Q: The target is a bacterial 8-oxo-dGTP diphosphatase: MKQIEVVAAIIRKDDKVFATQRGYGEWKDWWEFPGGKVEPGETPEAALKREIREELSTEISVDTFVCTVDYDYPKFHLTMHCYYCSLLDEALHLNEHEAARWLTLEQLDSVDWLPADLVVVEDIKKGE

The starting minibinder is: NSVEHLAEFQIEQYKTFRKVLRKVKEIVKDKSLSAEEKRRLALKLIAEFFSEFLKAVAENLKYFNADDLKLIAKDYQFQEKRFNRALEDIN

In silico complex, binder last:
């Protein structure tokens, strides 16, 4: 089975986390934390900063490791490394996603998370 | 082809799972229900969901090889863990 390693940014502001809605693909309209593939030779922090610049046109600090989630999709195994992040630039622009929301802990269940991201949501809620 | 069928199956089962999980969480948070009532109603929904899941697997057996069935079993376990996590919040 093909292996894909990704990083995800749990961007926090004012007790909310930033969630994005996929605009294309088999999982279009499902919700995820923004991020993407780690490239060869790239650290997780560098990958996160690069992906957030590409997807949101902003800068982040990578603050704290949260968890690693493993999940089997039919075409590949996903390994996702998740970090709490903070905005260094409050200007955000959605370059690929169809929508985004700032969600409180009580609002996390209000969107349909992709399978791996649902595990992250559980971890966040349990840690609070 | 087999991979495409498995992907369609996974996405459709996950859609159903998410709807049922939302209903379970609504039951768990319903202040008008006792802990006993919450457990009974939630377990009924969960049992019905997995019964339908297994029926769907049986109806599609001719499309699944052994590796496909291993992935489906992992999804069953994944979804069971999410339901158990939701049930931990019953008070």
């Amino acid at each position: 089975m093909k292996q894909i390693e990704v990083v995800a940014a749990i961007i926090r502001k004012d007790d909310k986390v930033f969630a994005t809605q996929r605009g294309y693909g088999e999982w279009k309209d499902w919700w995820e934390f923004p991020g993407g593939k780690v490239e060869p030779g790239e650290t997780p922090e560098a990958a996160l900063k690069r992906e957030i610049r590409e997807e949101l046109s902003t800068e982040i600090s990578v603050d704290t490791f949260v968890c690693t989630v493993d999940y089997d999709y039919p075409k590949f195994h996903l390994t996702m490394h998740c970090y709490y992040c903070s905005l260094l630039d409050e200007a955000l622009h959605l370059n690929e996603h169809e929508a985004a929301r700032w969600l409180t802990l009580e609002q996390l269940d209000s969107v349909d998370w992709l399978p791996a991201d649902l595990v992250v949501v559980e971890d966040i809620k349990k840690g609070e | 082809n087999s991979v495409e069928h498995l992907a369609e199956f996974q996405i459709e089962q996950y859609k159903t799972f998410r709807k049922v999980l939302r209903k379970v969480k609504e039951i768990v948070k319903d202040k008008s229900l006792s802990a006993e009532e919450k457990r009974r109603l939630a377990l009924k929904l969960i049992a019905e969901f997995f019964s339908e899941f297994l029926k769907a697997v049986a109806e599609n057996l001719k499309y699944f090889n052994a590796d496909d069935l291993k992935l489906i079993a992992k999804d069953y376990q994944f979804q069971e863990k999410r339901f158990n996590r939701a049930l931990e919040d019953i008070n």

A: Every structure and binding outcome here is computed, not measured.

Q: The first trial is A7G+K25R, in binder helix 1. A7 rests on target P74, while K25 forms a salt bridge with target D109 near the like-charged K125. Does affinity improve?

A: No, predicted affinity is far poorer. R25 adds a bridge to target E122, but G7 only grazes P74, and binder Q10 and Y14 lose backbone hydrogen bonds to the target. Glycine may cost both packing and helix stability.

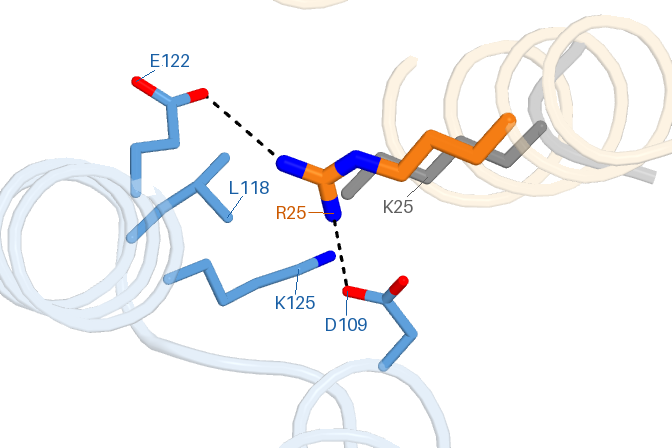
K25R beside target D109, E122 and K125, with the old side chain gray, the new orange and the target blue. In every panel, a dashed line is a polar contact in that particular model; some don't hold up in repeat predictions, and the text doesn't count them.

Q: Next is Y14Q+D75N. Y14 packs against target W27, W30, L114 and P115 and hydrogen-bonds to the W113 backbone; D75, in helix 3, hydrogen-bonds to target Y71. Is this likely to hurt?

A: Yes, it likely hurts badly. No reliable bound arrangement emerges. Losing a ring between two tryptophans is a plausible cause, though D75N may contribute.

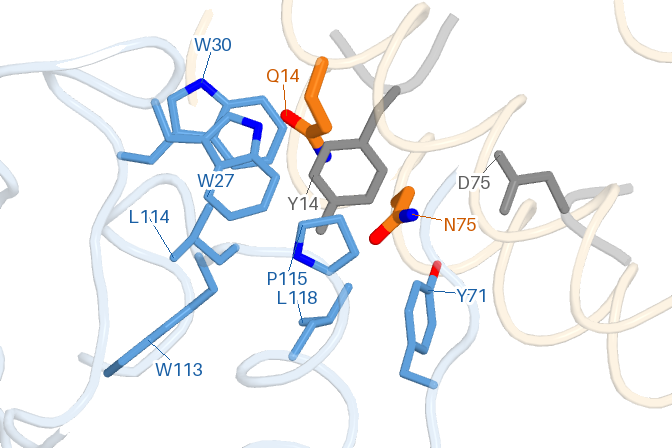
Y14Q+D75N with target W27, W30, Y71 and P115.

Q: In V3E+E88D, V3 touches the target's P74–K75 loop, and E88, in helix 3, just brushes target K126. Does binding rise?

A: No, predicted binding falls. E3 touches only K75, and D88 makes no lasting contact. A charged side chain probably suits the proline less than valine does.

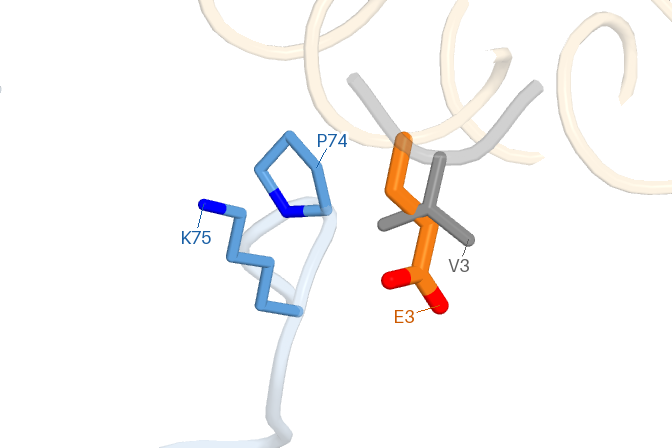
V3E beside target P74 and K75.

Q: Is Q10H+Y14Q an improvement? Q10 packs on target Y71 and P74 and hydrogen-bonds to Y71 and the D72 backbone; Y14 lies against the tryptophans.

A: No, a large predicted regression. The binder has no dependable placement, perhaps because neighboring helix turns lose their fit together.

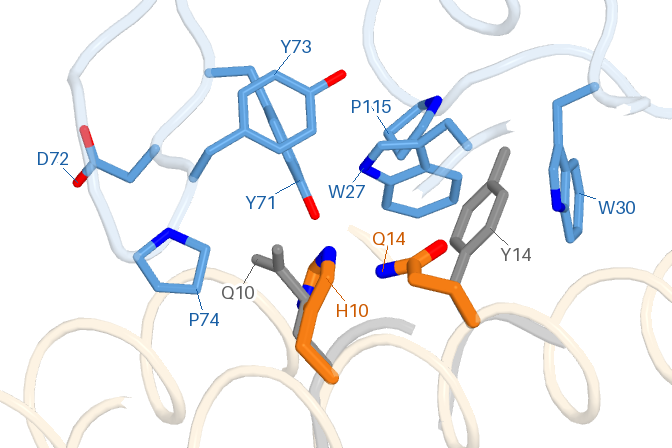
Q10H+Y14Q laid onto the earlier pose, near target W27, W30, Y71 and P74.

Q: D75Y+R85W changes helix 3, where D75 bonds to target Y71 and R85 rests on target E122 near K126. What happens to the complex?

A: It is predicted to weaken greatly, and its geometry is uncertain. Bulky aromatics may fit these polar positions poorly.

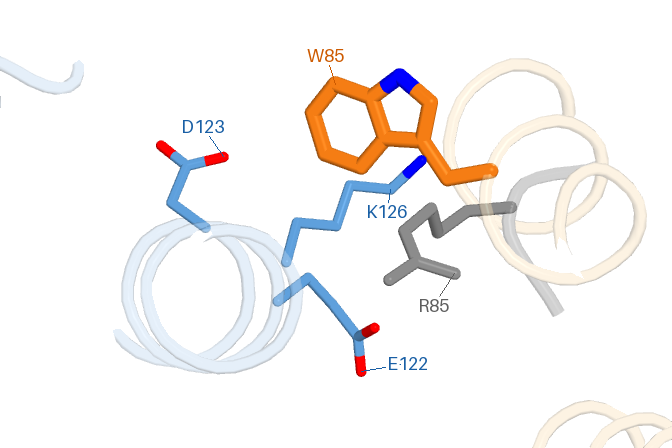
R85W near target E122, D123 and K126.

Q: With A7F+R22K, A7 sits on target P74 and R22 forms a salt bridge with target D112. Is affinity better?

A: No, far poorer in the prediction, with no trustworthy pose. Phenylalanine may crowd the loop, and lysine may not reproduce arginine's hydrogen bonding.

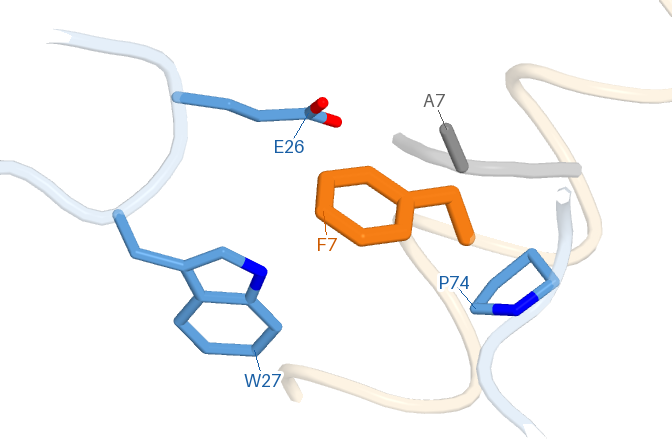
A7F near target E26, W27 and P74.

Q: Y14Q+R82M replaces the ring against the tryptophans and a helix 3 arginine that packs on target L118 and pairs with E122. Should that hurt?

A: Yes, the predicted damage is large. Q14 retains the tryptophans and P115 and bonds to target Y71, but loses L114 and W113. M82 keeps only L118, and binder Q10 loses its hydrogen bonds. New salt bridges elsewhere apparently cannot compensate.

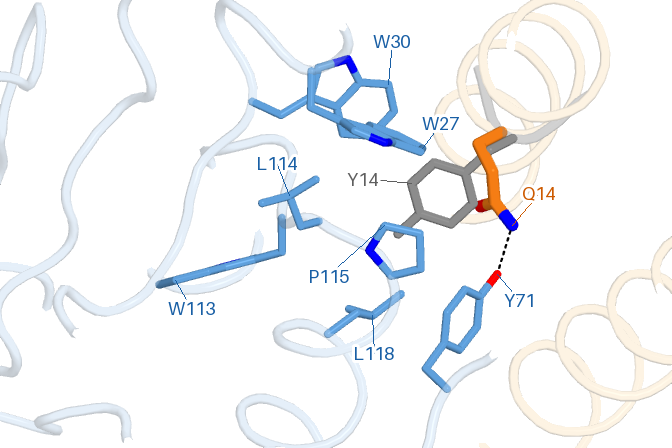
Y14Q among target W27, W30, Y71 and P115.

Q: In K15D+K25H, K15 lies on target W30 and K25 pairs with target D109. Does binding rise?

A: No, it is predicted to fall sharply, leaving no credible pose. Both substitutions remove positive charge facing an acidic region, and aspartate is probably too short to cover W30.

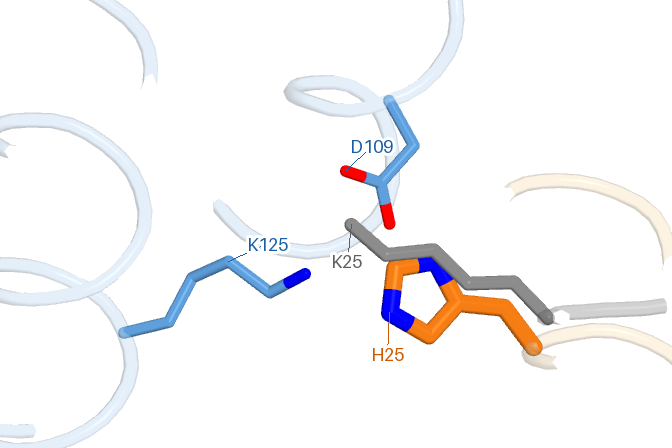
K25H near target D109 and K125.

Q: Does I11W+Y14V improve things? I11 packs on target loop residues E26 and W27, one turn from Y14 and its tryptophan contacts.

A: No, the modelled regression is large and the placement unresolved. Tryptophan may crowd the loop, while valine may leave a gap.

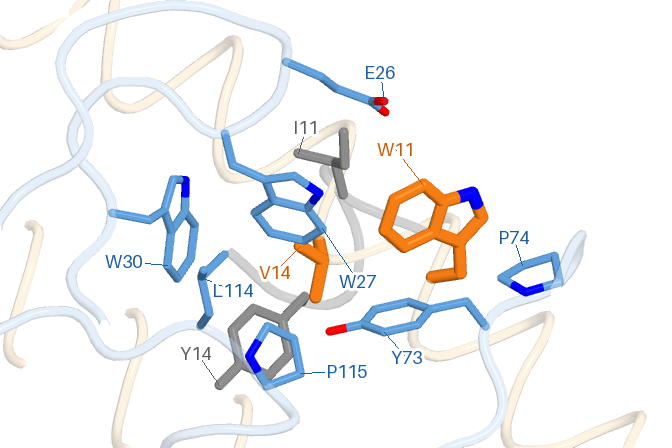
I11W+Y14V near target E26, W27, W30 and P115.

Q: Y14Q+R18M again replaces the tyrosine. R18 packs on target W30 and L118, bonds to the V111 backbone and pairs with D112. How does the complex respond?

A: It weakens greatly in the prediction. Q14 keeps most of tyrosine's partners, but M18 touches only L118, and binder Q10 loses its hydrogen bonds. Every pair containing Y14Q has fared badly, which points toward the missing ring without isolating it.

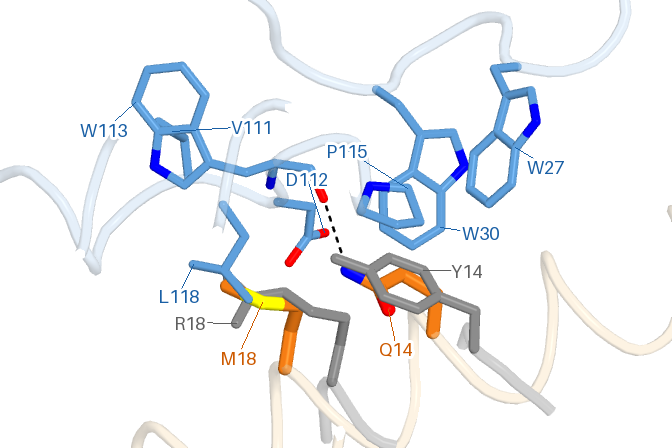
Y14Q+R18M near target W27, W30, D112 and L118.

Q: Q10H+Y14H puts histidines where Q10 meets target Y71 and P74 and Y14 meets the tryptophans. Does affinity improve?

A: No, predicted affinity is far poorer. With no reliable pose, there are no contacts to explain why this pair fares badly in this sequence.

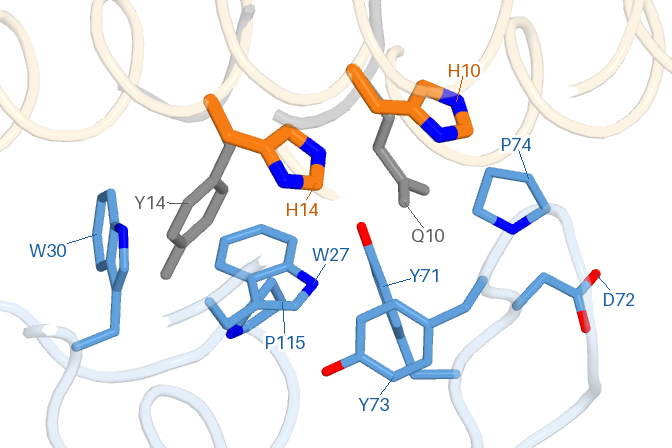
Q10H+Y14H laid onto the earlier pose, near target W27, W30, Y71 and P74.

Q: In A7L+L71M, A7 touches target P74, and binder L71, in helix 3, touches D72 on a target strand. Is this likely to hurt?

A: Yes, it likely does. L7 adds target E26 and M71 shifts to Y73 and P74, but binder Q10 and Y14 lose their bonds to the target backbone. The extra bulk may displace helix 1.

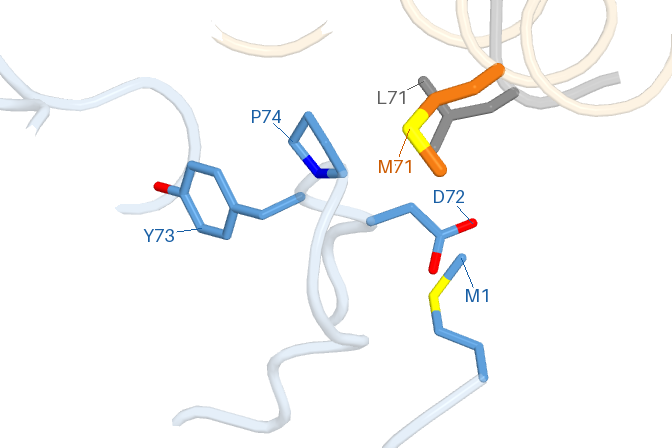
L71M near target D72, Y73 and P74.

Q: R18K+L71T shortens the residue spanning target W30, V111, D112 and L118, and the one touching target D72. Does binding rise?

A: No, predicted binding drops steeply. K18 keeps only W30, and T71 hardly reaches D72. Lost packing at both sites is a likely reason; retaining the positive charge is not enough.

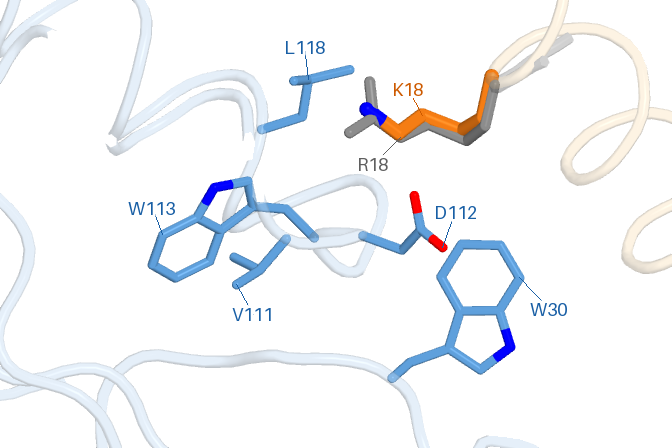
R18K near target W30, D112 and L118.

Q: Is L6W+K29Y an improvement? L6 packs on target P74, and K29 pairs with target D109 near K125.

A: No, a large predicted regression, without a convincing pose. Tryptophan may be too bulky, and tyrosine cannot form the salt bridge.

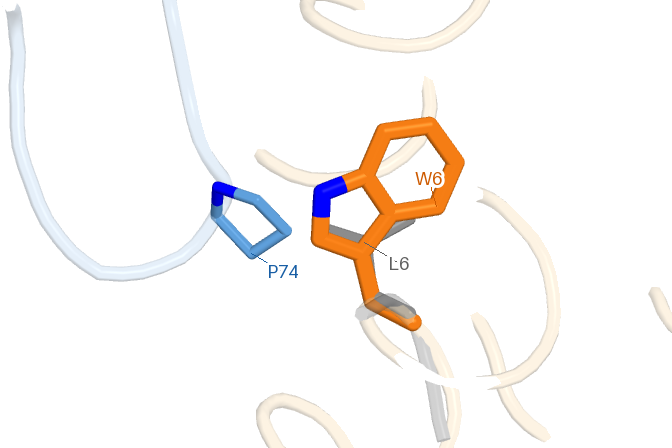
L6W laid onto the earlier pose, beside target P74.

Q: Y14H+L71H replaces the tyrosine against target W27, W30 and P115 and the leucine against target D72. What does that do to the complex?

A: It is predicted to strengthen it, so this becomes the current lead. H14 keeps those three partners and hydrogen-bonds to target Y71, though it gives up L114 and W113. H71 covers target D72, Y73 and P74, and binder Q10 gains W27. Compact, polar rings may suit these aromatic surfaces, but neither substitution is tested alone.

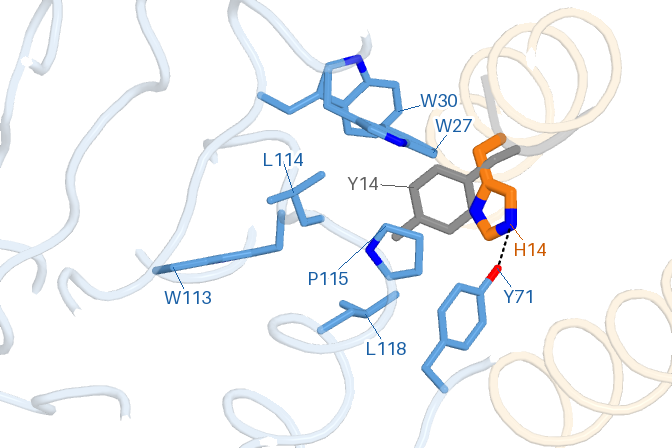
Y14H among target W27, W30, Y71 and P115.

Q: R22K+H71Q is made on the current lead, where R22 bonds to the target D109 backbone and pairs with D112, and H71 covers target D72 to P74. Is affinity better?

A: No, far poorer by prediction, with no secure pose. Losing either the ring's packing or arginine's bonding geometry could be responsible.

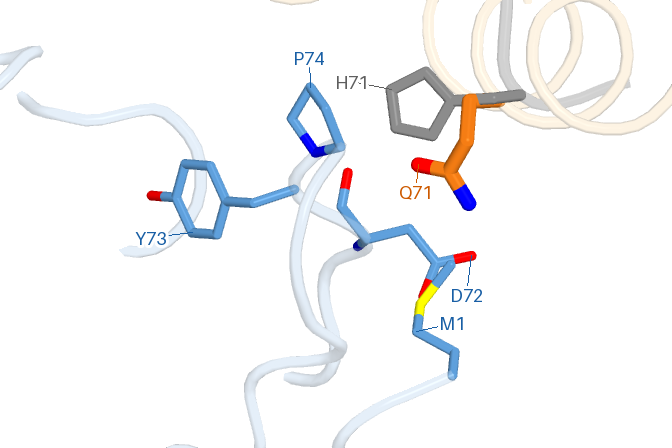
H71Q laid onto the earlier pose, near target D72, Y73 and P74.

Q: Consider Q10H+R18M on the current lead. Q10 touches target W27 and P74 and bonds to Y71; R18 packs on target W30, D112 and L118 and bonds to the V111 backbone. Is this likely to hurt?

A: No, it should help, and it becomes the current lead. H10 keeps glutamine's contacts and adds packing on target Y71 and Y73. M18 preserves arginine's packing without its hydrogen bond. Binder H14 switches its bond to the target W113 backbone, and H71 gains one to the D72 backbone. Fuller aromatic packing may explain the gain. Both substitutions appeared in poorer variants, so context seems to matter: histidines at 10 and 14 fared badly alongside R18 and L71.

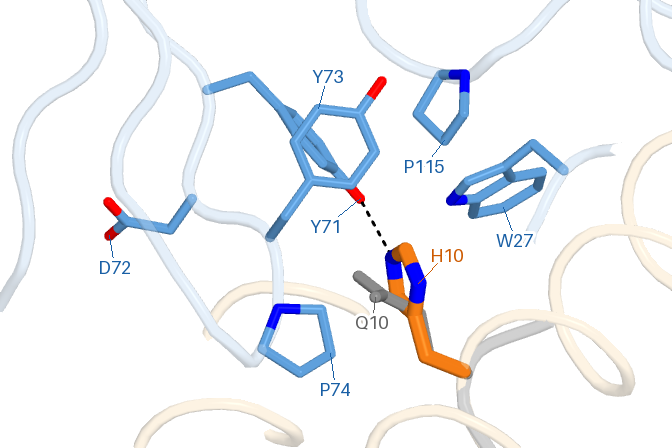
Q10H among target W27, Y71, Y73 and P74.

Q: Which design is best overall?

A: The one carrying Q10H+Y14H+R18M+L71H, with a confidently modelled interface and far better predicted binding than the start: NSVEHLAEFHIEQHKTFMKVLRKVKEIVKDKSLSAEEKRRLALKLIAEFFSEFLKAVAENLKYFNADDLKHIAKDYQFQEKRFNRALEDIN

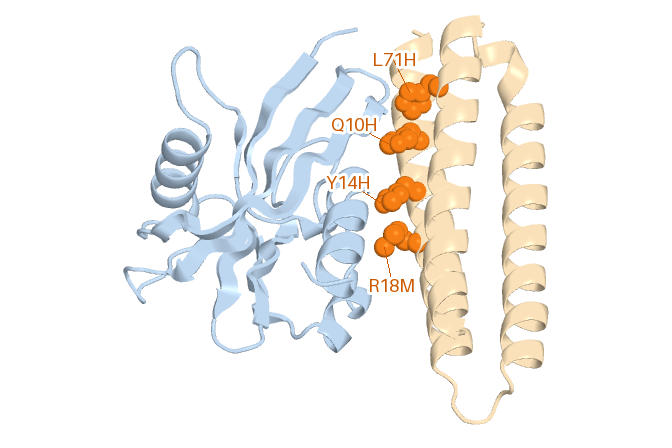
The final complex, with the target pale blue, the binder pale orange and the changed side chains as orange spheres.

Q: What does this target want from a binder?

A: The predictions favor compact rings at binder positions 10, 14 and 71, against target W27, W30, P115 and the Y71–P74 stretch. Histidines serve well together, with methionine at 18 spanning target W30 and L118. Binder L6, A7, I11, F17 and F78 supply the surrounding nonpolar packing. Positive charges at binder 22, 25, 29, 74 and 82 meet the target's acidic D112, D109, D72 and E122.

The predictions disfavor glutamine or valine at 14, replacing the alanine at 7, lysine at 18 or 22, and large aromatics at 6, 11, 29, 75 or 85. Because every substitution comes in a pair, these preferences are tentative and may depend on the rest of the sequence.